Target, the protein-export chaperone SecB from Clostridium: MSKSSLTFKHYIVERVSFEINLEYSGRDLDVEMDLDTSNEIDGDNFATILDLDLFPEAVKNDFPFNMKVRLIGLFTIQNDEKEEIKESYIEKNSVSILFPYLRSIVSTYTANSNVNTTILPTINVIKYLEKKRRKDAEV

Starting nanobody (numbered sequentially, as is the target): EVQLVESGGGLVQPGGSLRLSCVGSGRNFDRYSIGWYRQAPGQEPEFLARIGILGKIKYADSVKGRFTISRDLAKSTVYLQMDYLKPEDTAVYYCNAEKSTNGIDAWGQGTQVTVSS

Modelled complex:
């Protein structure tokens, strides 16, 4: 296989919080989440940051728990790439690489927390984020 | 969606100090890199300092050693401490917020700093 100019080095889970809603009604519901991304660039290296708020404001919204995760991915781009391609790697490919790890963290933690195991949906995460950015821009 | 308001500007004598505040409204202030810029009349905006989402700090050479950026996430505030002020520091000071390579997400309206005898 040809070598990619984007190298994923590793990830760091900077913080995780989990708070059960002891007053949860037990109703059936779909996963509710807010996922946001950001980047910090340093020369040929960059970080992509995923901020997940799973079941936001759980007590107020009658969700079973609230879980927040900040996941940081560390990457390198070869210096000889076009700027257009570098931007796509930073904004899109890095997120697609990281999202499965975020899914694994959530599923593992919730499986161990005596709540219903929660698996983040199998979505096109890039389209999710594009849709969210359009929604935010319309306000 | 993030909104920024600067404050703390005013008139100060040469050699004096001011602390500017950049207060964010809206949720998730910790998802933004915050930068300080200034613009004097008839000039292009000048970068001064930036504190990144992960806390990395960068200063322009022109202000290194005199200006200090800091962040209090509990108050959704980024500060610019300006010491040893000179008449050439007179400008409107702006903060901005960004979180991606797609550019600046928000600018504040600015605060005037005037350094004169």
């Amino acid at each position: 296989m040809s070598k990619s100019s984007l190298t994923f080095k590793h990830y760091i889970v900077e913080r995780v919080s989990f708070e059960i809603n002891l007053e949860y009604s037990g109703r059936d519901l779909d996963v509710e989440m807010d996922l946001d991304t950001s980047n910090e660039i340093d020369g040929d290296n960059f970080a992509t940051i995923l901020d997940l708020d799973l079941f936001p404001e759980a007590v107020k919204n009658d969700f079973p728990f609230n879980m927040k995760v900040r996941l940081i991915g560390l990457f390198t781009i070869q210096n000889d790439e076009k700027e257009e391609i570098k931007e796509s790697y930073i904004e899109k490919n890095s997120v697609s690489i990281l999202f499965p790890y975020l899914r694994s963290i959530v599923s593992t933690y919730t499986a161990n927390s005596n709540v219903n195991t929660t698996i983040l949906p199998t979505i096109n995460v890039i389209k999710y984020l594009e849709k969210k950015r359009r929604k935010d821009a319309e306000v | 969606e993030v909104q920024l308001v600067e404050s703390g500007g005013g008139l100060v004598q040469p050699g004096g100090s001011l602390r500017l505040s950049c207060v964010g409204s809206g949720r998730n202030f910790d998802r933004y890199s915050i930068g300080w810029y200034r613009q004097a009349p008839g000039q292009e905006p000048e970068f001064l300092a930036r504190i990144g989402i992960l806390g990395k700090i960068k200063y322009a050479d022109s202000v290194k050693g005199r200006f200090t950026i800091s962040r209090d996430l509990a108050k959704s505030t980024v500060y610019l401490q300006m010491d040893y002020l000179k008449p050439e520091d007179t400008a409107v000071y702006y903060c901005n917020a960004e979180k991606s390579t797609n550019g600046i997400d928000a600018w504040g309206q600015g605060t005037q700093v005037t350094v004169s005898s």

All structures and binding effects here are computed, and none is measured.

## Candidate 1: D30W, I53H

The binder's D30 (CDR1) forms a salt bridge with target R15 and a backbone hydrogen bond to R70. Its I53 (CDR2) rests against target I49 and makes a backbone hydrogen bond to E40. The candidate ranks far worse than the starting design, which remains the reference. No reliable binding pose emerges, so contacts cannot explain the drop, though lost charge and added bulk are both plausible causes.

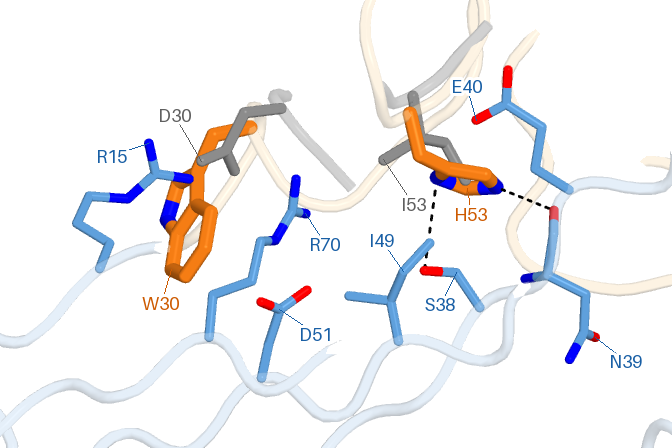
I53H and D30W near target R15, E40, I49 and R70, with old side chains gray, new ones orange and target residues blue. In every panel, a dashed line is a polar contact in that particular model; the discussion ignores those that don't recur across predictions.

## Candidate 2: D30L, G52D

These swaps replace the binder's partner for target R15 and a CDR2 glycine that grazes target E40. In silico, the pair underperforms badly and is dropped. The pose is again uncertain. Losing the salt bridge may matter, as may placing an acid beside E40.

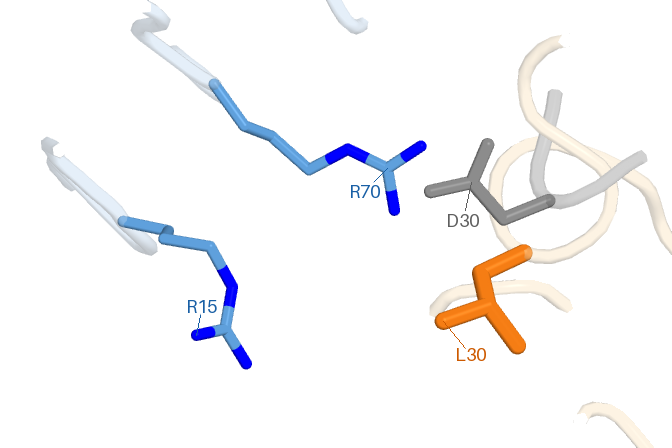
D30L with target R15 and R70.

## Candidate 3: G52Y, K99Y

Binder G52 lies near target E40, while K99 (CDR3) pairs with target D36, touches S38 and bonds backbone to backbone with N39. The candidate is predicted to bind more weakly and is set aside. Y52 leans on E40, and Y99 hydrogen-bonds to D36 and, through backbone, to S38. However, the salt bridge and N39 bond disappear, and binder T101 loses much of its contact with target I90 and E91. The rings may displace CDR3.

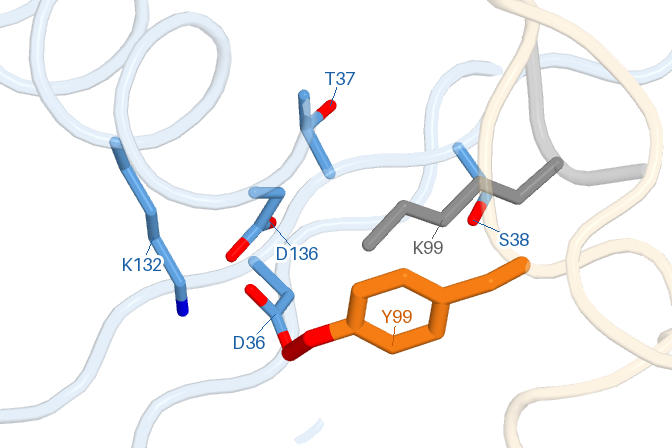
K99Y with target D36, T37 and S38.

## Candidate 4: K56R, N102S

Binder K56 (CDR2) forms a salt bridge with target D42, and N102 (CDR3) only brushes target E91 and R133. The ranking is essentially unchanged, so the reference stands. R56 keeps the bridge and lies against D42, while S102 remains peripheral. Either positive side chain seems to suit D42.

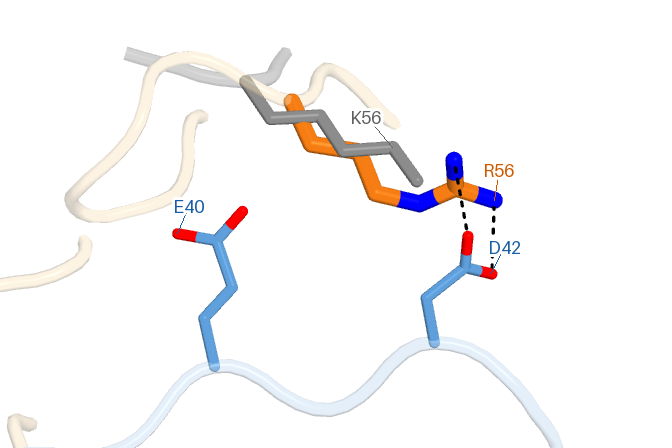
K56R with target E40 and D42.

## Candidate 5: G52V, L54F

Beside the small G52, binder L54 (CDR2) sits on target E40, I49 and I72, with a backbone hydrogen bond to E40. Together, the swaps are expected to hurt and are not kept. V52 now presses on E40, and F54 retains the leucine's contacts while reaching target A47. Binder R31 also comes close to the like-charged target R70. Crowding could explain why more contact brings no benefit.

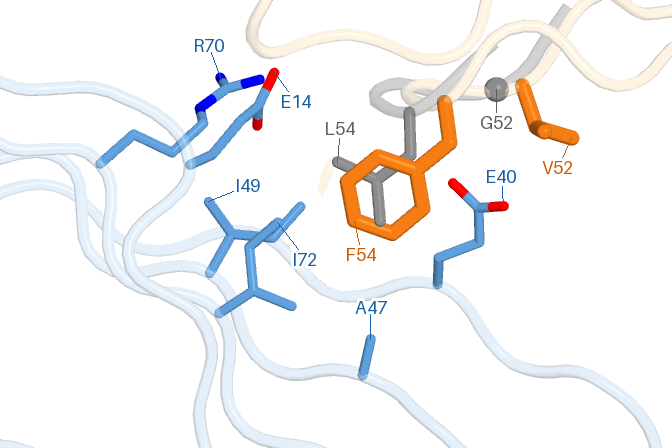
L54F and G52V with target E40, A47, I49 and I72.

## Candidate 6: T101Y, G103R

In CDR3, T101 touches target I90 and hydrogen-bonds to E91, whereas G103 has no lasting contact. This candidate outperforms the reference in silico and replaces it. Y101 spreads across target I41, E87, I90 and E91, with a hydrogen bond to E83 and backbone bonds to N39 and E91. R103 forms a salt bridge with E91, despite nearby target R133. Both plausibly suit this largely acidic helix, and their shares cannot be separated here.

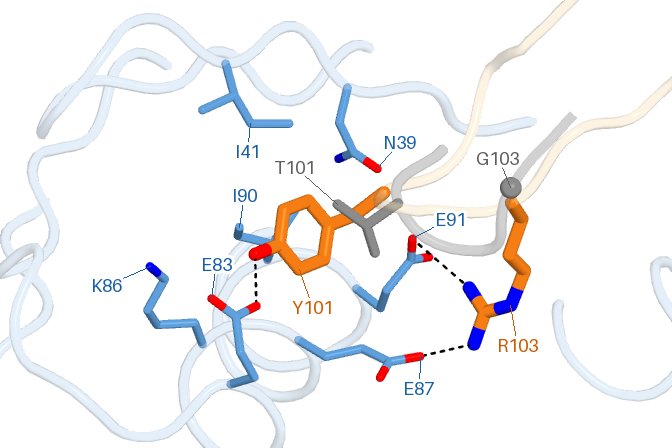
T101Y and G103R with target N39, I41, E83, E87, I90 and E91.

## Candidate 7: N28T, N102R

Binder N28 (CDR1) makes no consistent contact, and N102 now just reaches target E83. Predicted binding stays about level, and neither swap is carried forward. T28 remains off the target, while R102 forms a salt bridge with E83. An exposed ion pair may gain little over the same groups in water.

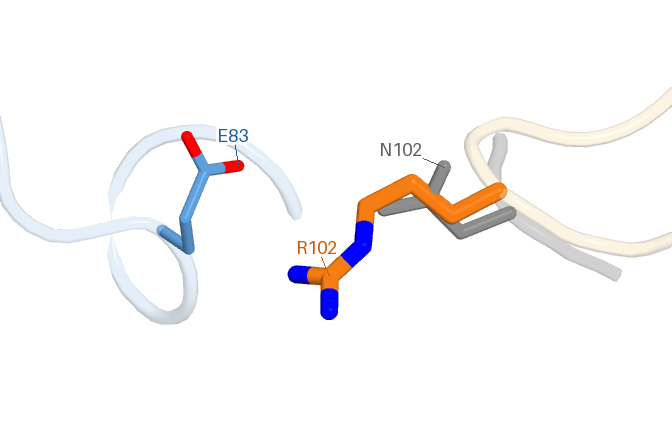
N102R with target E83.

## Candidate 8: S100G, I104P

Within CDR3, S100 skims target N39 and E91, and I104 has no regular partner. The candidate ranks better and becomes the reference. Neither new residue adds contacts, but their neighbors do: N102 hydrogen-bonds to target E87, and R103 to the backbone of target T37. Binder L54 and K56 lose some packing. Glycine allows unusual backbone angles and proline restricts them, so the pair may favor a better-fitting loop shape.

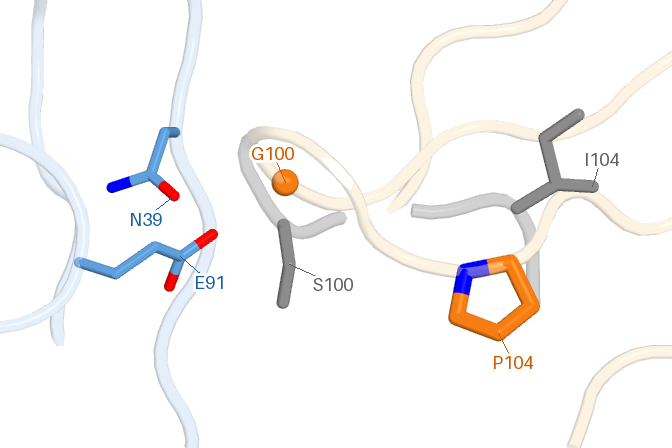
S100G and I104P with target N39 and E91.

## Candidate 9: R31L, L54F

Binder R31 (CDR1) forms salt bridges with target D36 and D51, close to R70, and L54 covers target I49 and I72. Weaker binding is predicted, so the reference holds. L31 makes broad contact, including target S38 and I49, and binder R27 and N28 find acidic partners. Yet the bridges from position 31 vanish, as does binder D30's backbone bond to R70. The lost charge is a likely cost, but F54, which again reaches target A47, may share the blame.

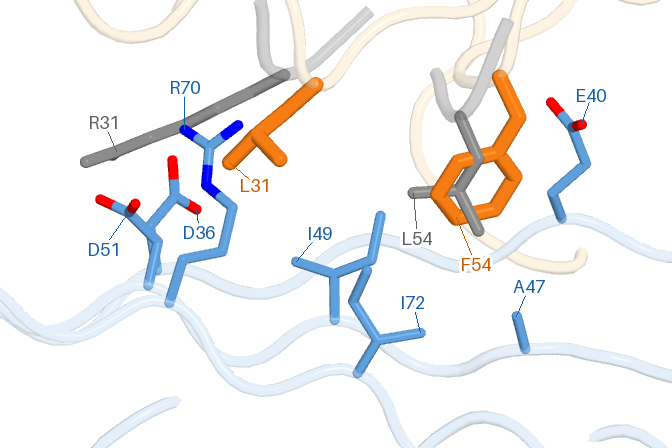
R31L and L54F with target D36, A47, I49, D51 and I72.

## Candidate 10: D30A

In the current reference, binder D30 pairs with both target R15 and R70 and keeps its backbone bond to R70. This lone swap ranks worse and is dropped. A30 preserves the backbone bond but neither salt bridge, which points to the carboxylate as the useful feature.

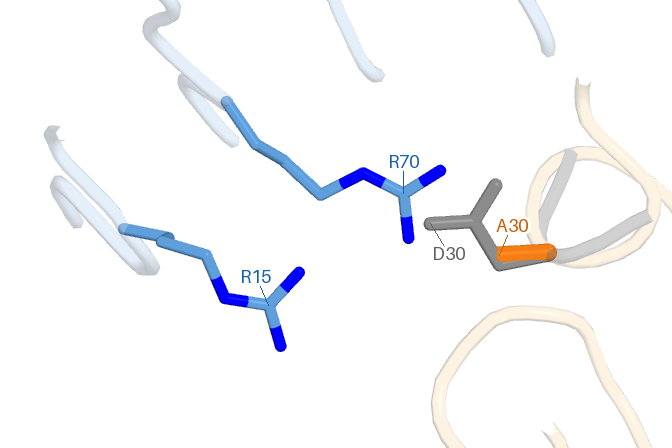
D30A with target R15 and R70.

## Candidate 11: D30K

This swap reverses the binder's charge facing target R15 and R70. It is expected to hurt, and D30 stays. K30 hardly reaches R70, and both the bridges and the backbone bond are gone. A lysine is probably unwelcome beside these arginines.

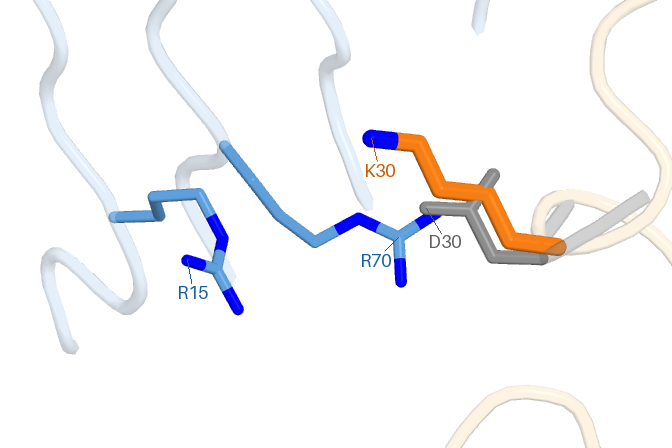
D30K with target R15 and R70.

## Candidate 12: N102Y

Binder N102 hydrogen-bonds to target E87. With tyrosine there, the design is predicted to bind more tightly and becomes the reference. Y102 lies along target K86, E87 and I90 and hydrogen-bonds to E83, largely taking over from binder Y101 on the helix. Binder K58 gains a salt bridge with target D42, and R103 settles against E91. The ring likely helps by covering I90 and the nonpolar stems of its charged neighbors.

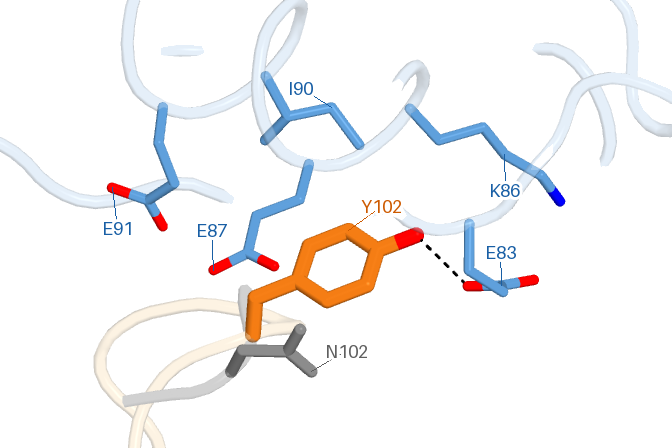
N102Y with target E83, K86, E87 and I90.

## Candidate 13: D30I, K58R

Both original binder residues make salt bridges, D30 with target R15 and R70, and K58 (CDR2) with target D42. The candidate underperforms in silico and is not kept. I30 merely rests on R70, and R58 loses steady contact. Losing the aspartate could suffice, as the lone swaps at position 30 suggest, leaving the effect of R58 unclear.

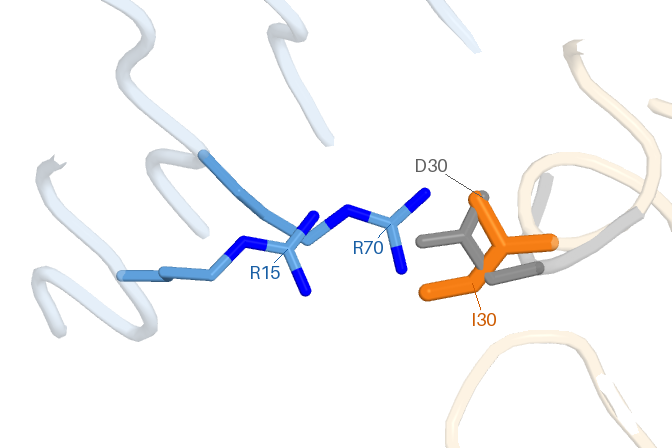
D30I with target R15 and R70.

## Candidate 14: Y102N, R103G

Binder Y102 covers the target helix from E83 to I90, while R103 pairs with target E91 and hydrogen-bonds to T37. Reverting both ranks far worse, so both stay. N102 returns to E87, G103 makes no stable contact, and binder Y101 moves back toward E83, losing its backbone bond to N39. The drop looks larger than the gain from N102Y alone, suggesting that R103 also contributes.

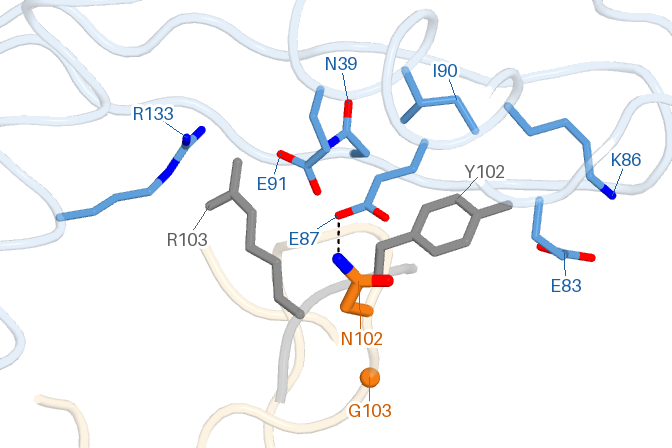
Y102N and R103G with target N39, E83, E87, I90 and E91.

## Candidate 15: Y102F

This swap removes the hydroxyl through which binder Y102 bonds to target E83. It makes little difference in silico, and the reference keeps its tyrosine. F102 still lies on target K86, E87 and I90, implying that the ring matters more than the hydrogen bond.

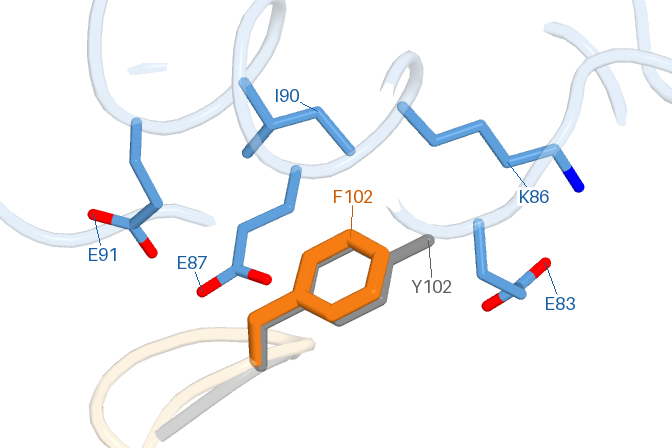
Y102F with target E83, K86, E87 and I90.

## What the predictions favor

Candidate 12 is the best overall, carrying S100G, T101Y, N102Y, G103R and I104P. It ranks far better than the start, and its interface is modelled with confidence.

Final sequence: EVQLVESGGGLVQPGGSLRLSCVGSGRNFDRYSIGWYRQAPGQEPEFLARIGILGKIKYADSVKGRFTISRDLAKSTVYLQMDYLKPEDTAVYYCNAEKGYYRPDAWGQGTQVTVSS

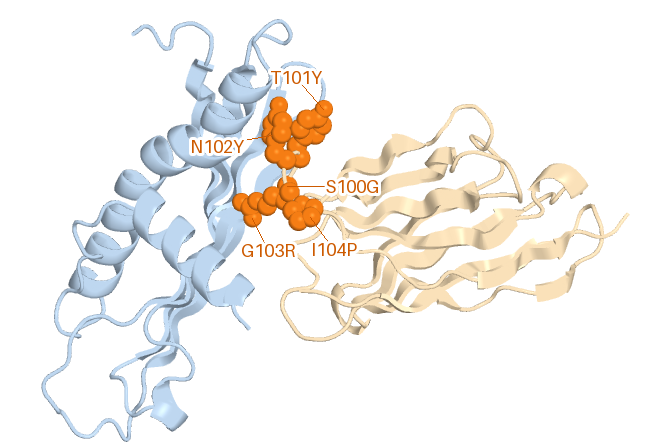
The final complex, with the target pale blue, the binder pale orange and side chains that differ from the start as orange spheres.

Along the target's strands, the predictions favor matched charges. Binder D30 faces target R15 and R70, R31 pairs with D36 and D51, and K99 also meets D36. Target D42 takes binder K58 and either lysine or arginine at 56. The binder's aliphatic I53 and L54 cover target I49 and I72 while making backbone bonds to E40.

At the helix, the clearest gain comes from an aromatic ring at binder position 102, with tyrosine and phenylalanine about equal. Binder Y101 contacts target N39 and I41, R103 links T37 and E91, and the flanking G100 and P104 probably shape the loop.

The predictions argue most directly against removing the acid at binder position 30. Side chains at 52, phenylalanine at 54 and loss of charge at 31 or 99 also look unfavorable, though each appears only alongside another swap.